# A helical minibinder against a nuclear transport factor 2 family protein

This site asks a binder to cover hydrophobic side chains without stranding the carboxylates beside them. The target, a nuclear transport factor 2 family protein from Pontibacter, presents helices rich in leucine and methionine, bordered by loops full of acidic residues and prolines. The structures described here, like every change in binding, are predictions rather than measurements.

Target sequence: MKKLLPALLLLLGTTIACEQQPTATTEATAPATIETDTTTTQNQEAEAVRVMHAMFDAFNRHDLDAMQALYADDALFVSPEMPEPVVGAQHVKTIYGPLFEMAPDVKDEVIHYIHNGDEVAVEFISTGTVENISPDDPIEMKGRKFELRIFARLKVKDGKIVEDVSYFDQMAFLQQLGLTE

Starting binder, 92 residues: GYTREERVEVAKRALELLKRALESGEGHVETQREVLRSLMPAFKGSNNRDAVVIVRLMAVKFRRQGNPDPKAQVRVFIEMVEEILEALEREA

Each mutant is made from, and compared with, the best design so far, called the baseline.

## Helix 3 and the acidic loops

The first mutant combines R56I and R63E in binder helix 3, and comes out behind in the prediction. In the baseline, R56 forms a salt bridge with target E140 and hydrogen bonds to the target backbone at L179 and E181, while R63 grazes target D137. The mutant cannot be placed reliably. Removing positive charges and adding a negative one beside an acidic loop is a plausible cause, though the substitutions cannot be judged separately.

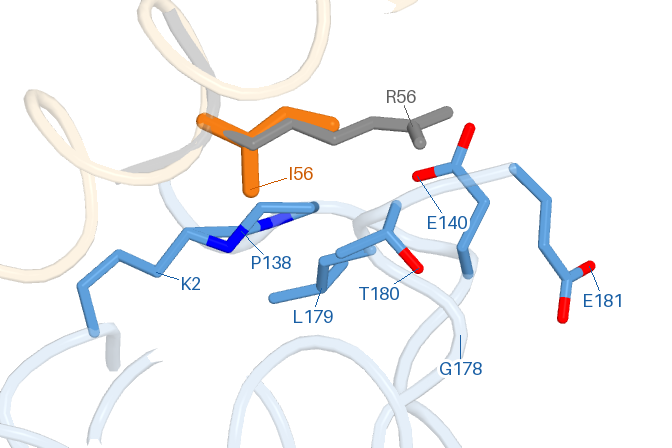
R56I overlaid on the baseline pose near target E140, L179 and E181, with the old side chain gray, the new one orange and target residues blue. In every panel, a dashed line is a polar contact in that particular model; the text goes by what most predictions agree on, which may be fewer bonds.

R63W alone gives a predicted loss. A bulky neutral ring replaces the arginine near target D137, and no dependable binding geometry emerges.

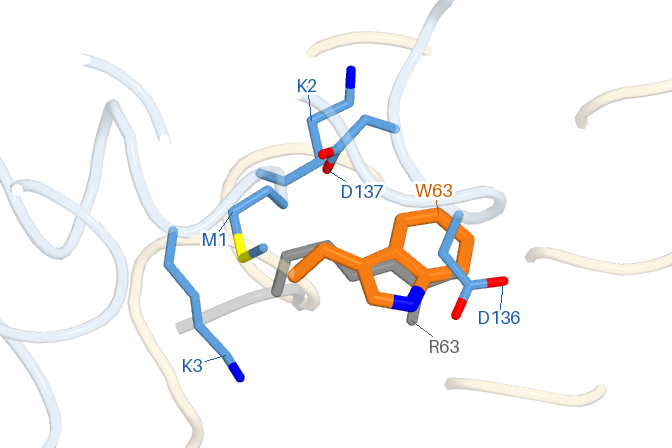
R63W overlaid on the baseline pose near target D136 and D137.

R63Q also falls behind in the prediction, again with an uncertain placement. Glutamine is polar and flexible, so the missing charge may matter, although the arginine's faint contact with target D137 explains little by itself.

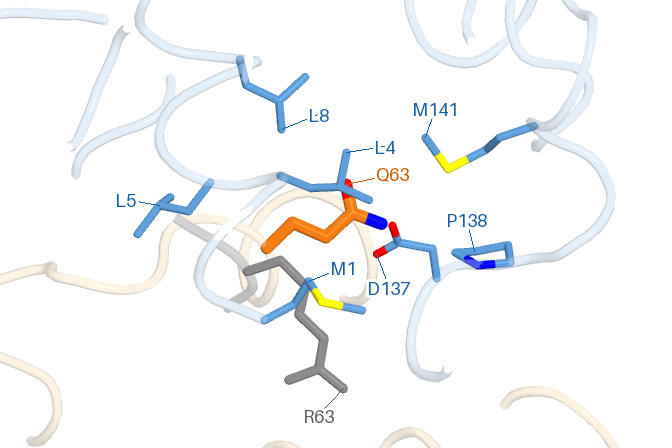
R63Q with target D137, P138 and M141.

R49K, early in helix 3, comes out ahead in the prediction and joins the baseline. The arginine brushes target T180 and E181, and the lysine only E181. The charge is unchanged, and such marginal contacts do not explain the gain.

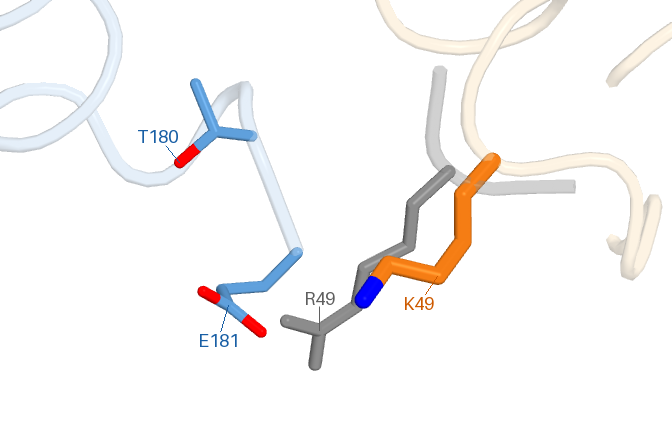
R49K beside target T180 and E181.

## The end of helix 3 and its surroundings

Together, R64M and P68V bring a large predicted gain, and both are carried forward. Where R64 only skims target L9 and I95, M64 settles against target L99 and M102, a good chemical match for a flexible nonpolar chain. At the end of helix 3, V68 keeps the proline's contacts with target V86 and I95 and exchanges M82 and H91 for T94. The binder also shifts, so neither substitution can take sole credit.

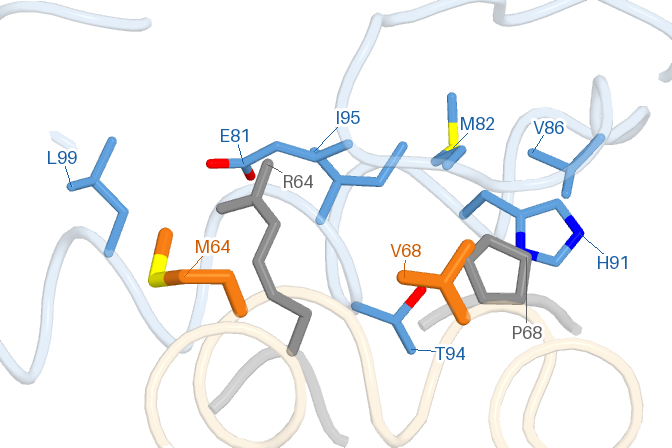
R64M and P68V among target V86, T94, I95 and L99.

Pairing R56N with R63N puts the mutant far behind in the prediction. In the current baseline, R63 lies against target M102 and forms a salt bridge with D137. N63 instead hydrogen bonds to target S134, D137 and the D136 backbone, while N56 keeps a bond to the target's L179 backbone but loses E140 and E181. The binder moves, and V68 leaves target I95. The new neutral hydrogen bonds apparently fail to make up for the salt bridges.

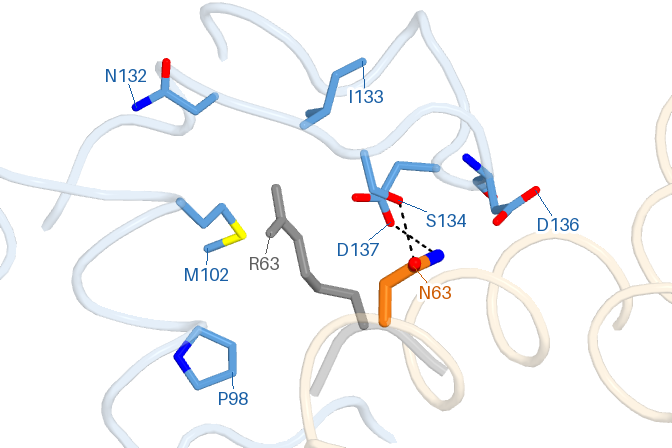
R63N with target S134, D136 and D137.

Q65M in helix 3 with M80K in helix 4 leaves the prediction about level, so the baseline stands. M65 adds target M82 to the glutamine's contact with E81, whereas K80 gives up the methionine's contact with target L11, and the pose changes. The effects may cancel, or both may be small.

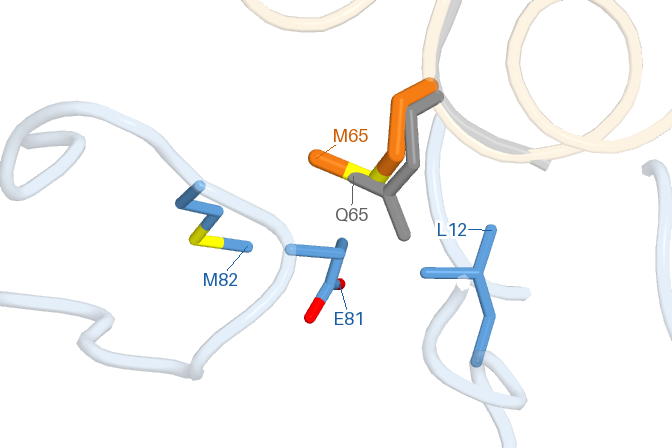
Q65M next to target E81 and M82.

V68H together with A72Y, in helix 4, produces a large predicted loss. H68 hydrogen bonds to target T94 and meets M82 and H91, but loses the valine's nonpolar partners V86 and I95. Y72 rests on target P83 as the alanine does, yet binder V76 loses that proline and R56 loses its bond to the target's L179 backbone. The larger rings may crowd a snug patch, though either could be responsible.

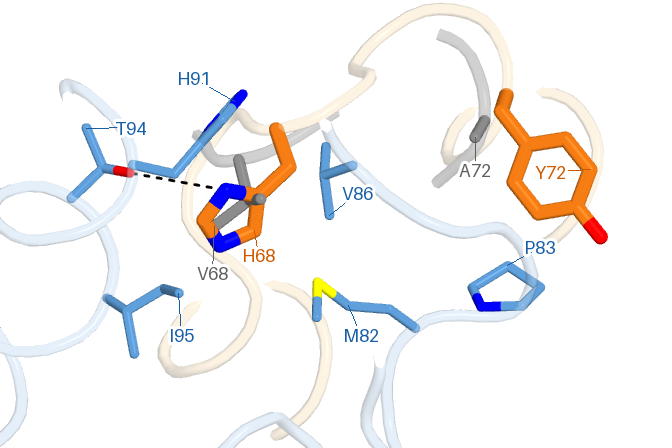
V68H and A72Y with target P83, V86, H91, T94 and I95.

## The side facing target D137 and E140

On its own, R63N lands far behind in the prediction. The asparagine hydrogen bonds to target S134 and D137, but the salt bridge and the M102 contact disappear, as do the bonds from binder R56 to the target backbone. Taken with tryptophan and glutamine, this suggests that the position needs arginine's combination of reach and charge.

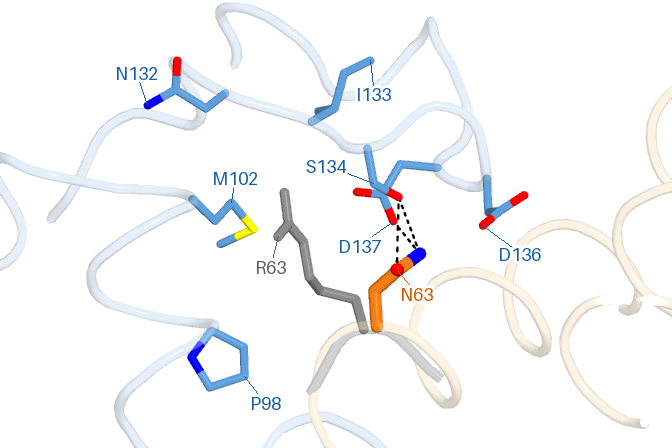
R63N near target M102, S134 and D137.

For R56Q, the result is a large predicted loss. Glutamine still touches target P138 and L179, but offers E140 only a neutral hydrogen bond and makes none to the target backbone. Binder V53 also parts from target T180. Arginine's guanidinium group is probably useful because it can serve a carboxylate and backbone carbonyls at once.

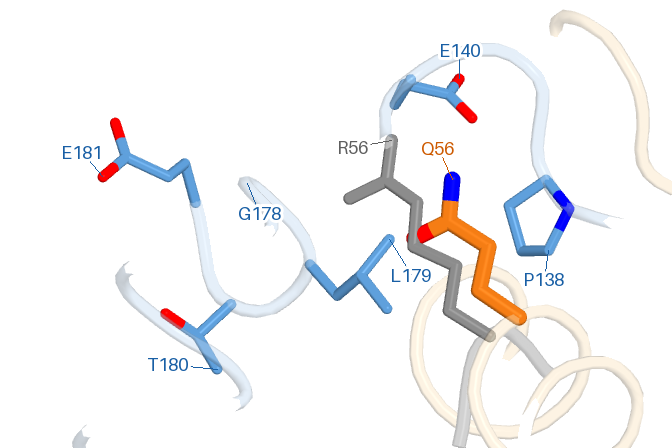
R56Q with target P138, E140 and L179.

Combining I54Y and R56N in helix 3 comes out roughly even in the prediction, and neither is kept. N56 loses target E140 but retains L179 and its backbone bond. Y54 reaches target L4, where the isoleucine has no stable partner. Binder R33 and M40 also meet target D136, and R63 bonds to the backbone of target P98. These additions may offset the missing salt bridge, so R56 appears replaceable in some settings.

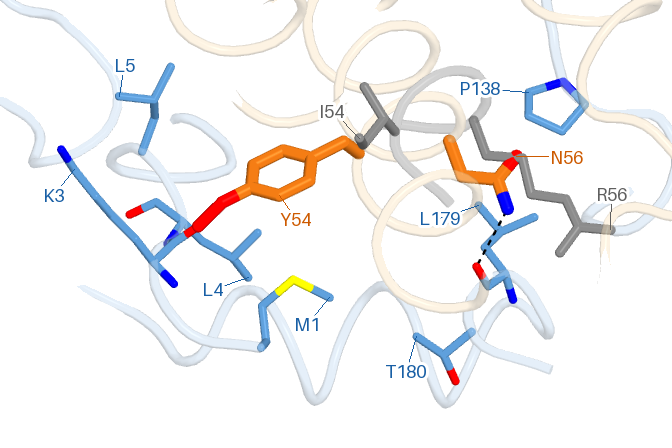
I54Y and R56N with target L4, P138 and L179.

## The hydrophobic helices

E83Q, in helix 4, makes no appreciable predicted difference and is not retained. The side chain trades target L10 for P6, and binder M40 picks up target D136. No salt bridge is at stake, which may explain the tolerance.

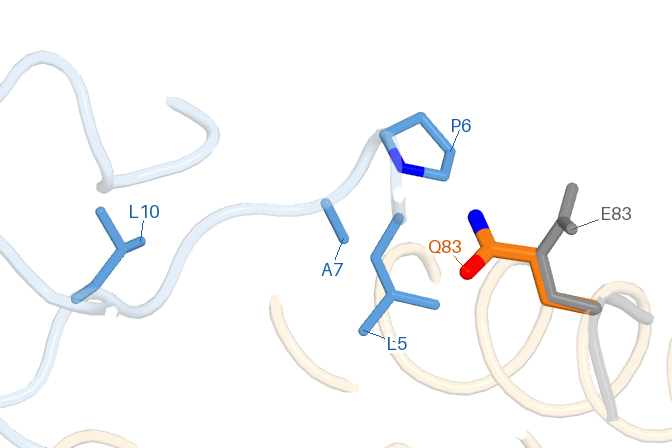
E83Q near target P6 and L10.

V60L, in the middle of helix 3, yields a predicted gain and enters the baseline. Valine scarcely reaches the hydrophobic cluster of target M141, F173, L174 and L179. Leucine sits against M141, F173, L177 and L179, and binder M40 again meets target D136. The longer side chain probably fills space that valine leaves open, burying more nonpolar surface.

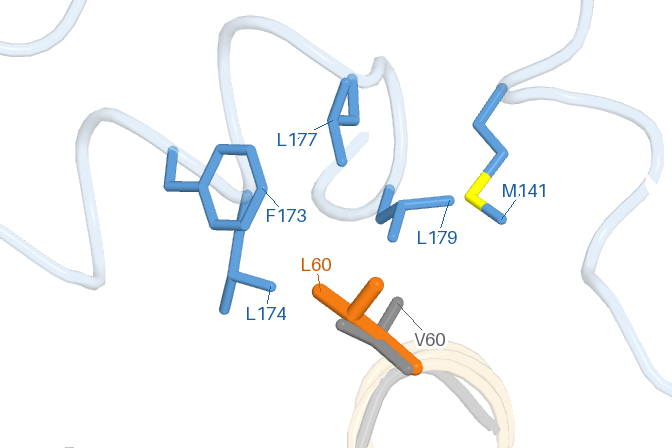
V60L among target M141, F173, L177 and L179.

With F62K, further along helix 3, the prediction shows a large loss. The phenylalanine lies against target D136, while the lysine mutant has no trustworthy pose. A nearby carboxylate is evidently not reason enough to add a positive charge. The ring may support the interface or the binder's own fold, but the contacts cannot settle which.

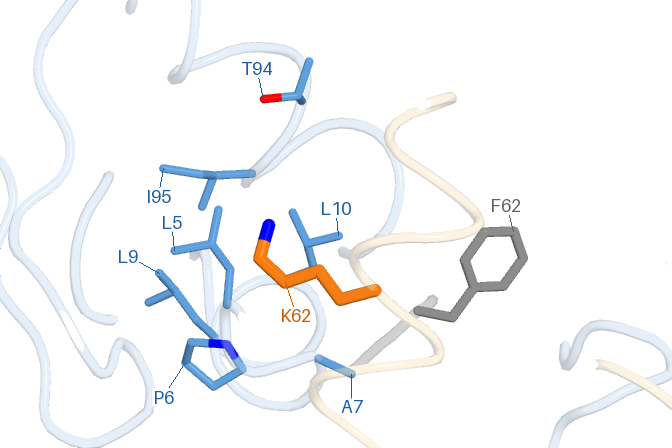
F62K with target L5, L9, L10, T94 and I95.

## The rim and the target's C-terminus

L36V in helix 2 and R90E in helix 4 together come out ahead in the prediction, and both are kept. Neither original residue touches the target consistently, nor does E90, and V36 only grazes target D136. Elsewhere, binder R37 takes over at D136 as R33 loses its salt bridge there, and M40 moves to target P138. R63 gains a bond to the backbone of target N132, while L60 loses target F173. The benefit may be indirect, through a resettling of helix 2, and cannot be assigned to either substitution.

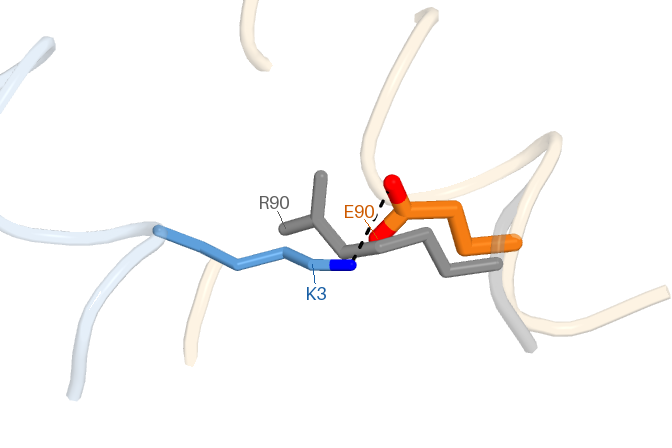
R90E with target K3.

K49S finishes about level in the prediction, so lysine stays. Serine drops the faint contact with target E181 at no evident cost, suggesting that this helix 3 position does not need a charge.

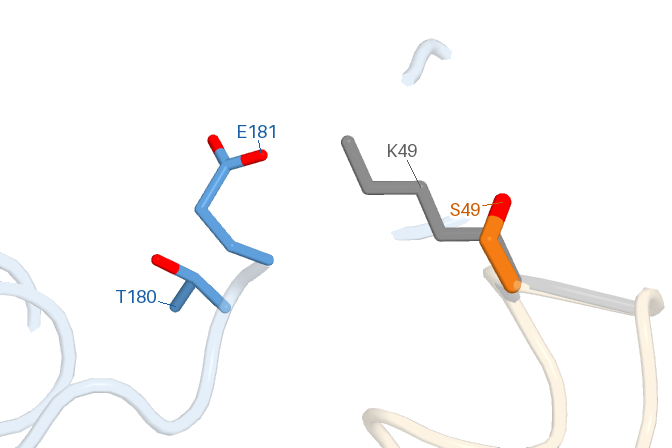
K49S near target T180 and E181.

R56Q with Q65V, both in helix 3, registers a predicted loss. Q56 again turns the salt bridge with target E140 into a hydrogen bond. V65 touches target E81 and M82, and binder M64 loses target P98. The earlier single mutant makes R56Q the likelier cause, although Q65V is not tested alone.

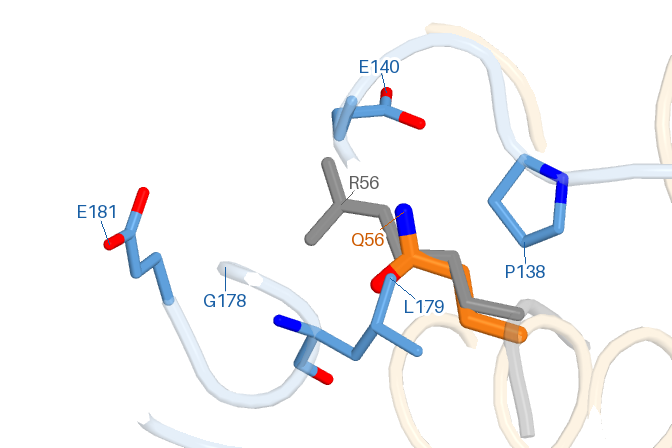
R56Q beside target P138, E140 and L179.

## The whole interface

The best design carries L36V, R49K, V60L, R64M, P68V and R90E. It comes out far ahead of the start in the prediction, and its interface is modelled with confidence.

Final binder: GYTREERVEVAKRALELLKRALESGEGHVETQREVVRSLMPAFKGSNNKDAVVIVRLMALKFRMQGNVDPKAQVRVFIEMVEEILEALEEEA

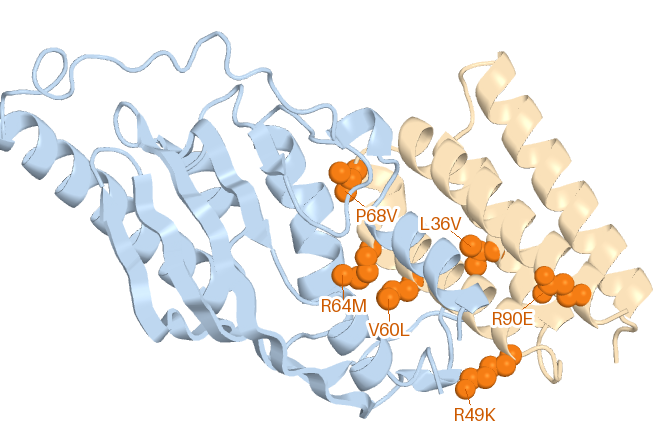
The final complex, with the target pale blue, the binder pale orange and side chains that differ from the start as orange spheres.

The predictions favor a nonpolar face on binder helix 3: leucine at 60 against target M141, L177 and L179, methionine at 64 against L99 and M102, and a compact valine at 68 against V86 and I95. Beside that face they favor arginines at 56 and 63, which pair with target E140 and D137. The flanking helices complete the modelled interface, with binder A72 and V76 covering target P83, and binder R37 and R75 forming salt bridges to target D136 and E84.

The predictions argue against replacing R63, neutralizing R56 without compensating contacts, putting lysine in place of F62, and placing bulky rings at both 68 and 72. They favor nonpolar side chains sized to each hydrophobic patch, with long positive ones positioned to reach the loop carboxylates.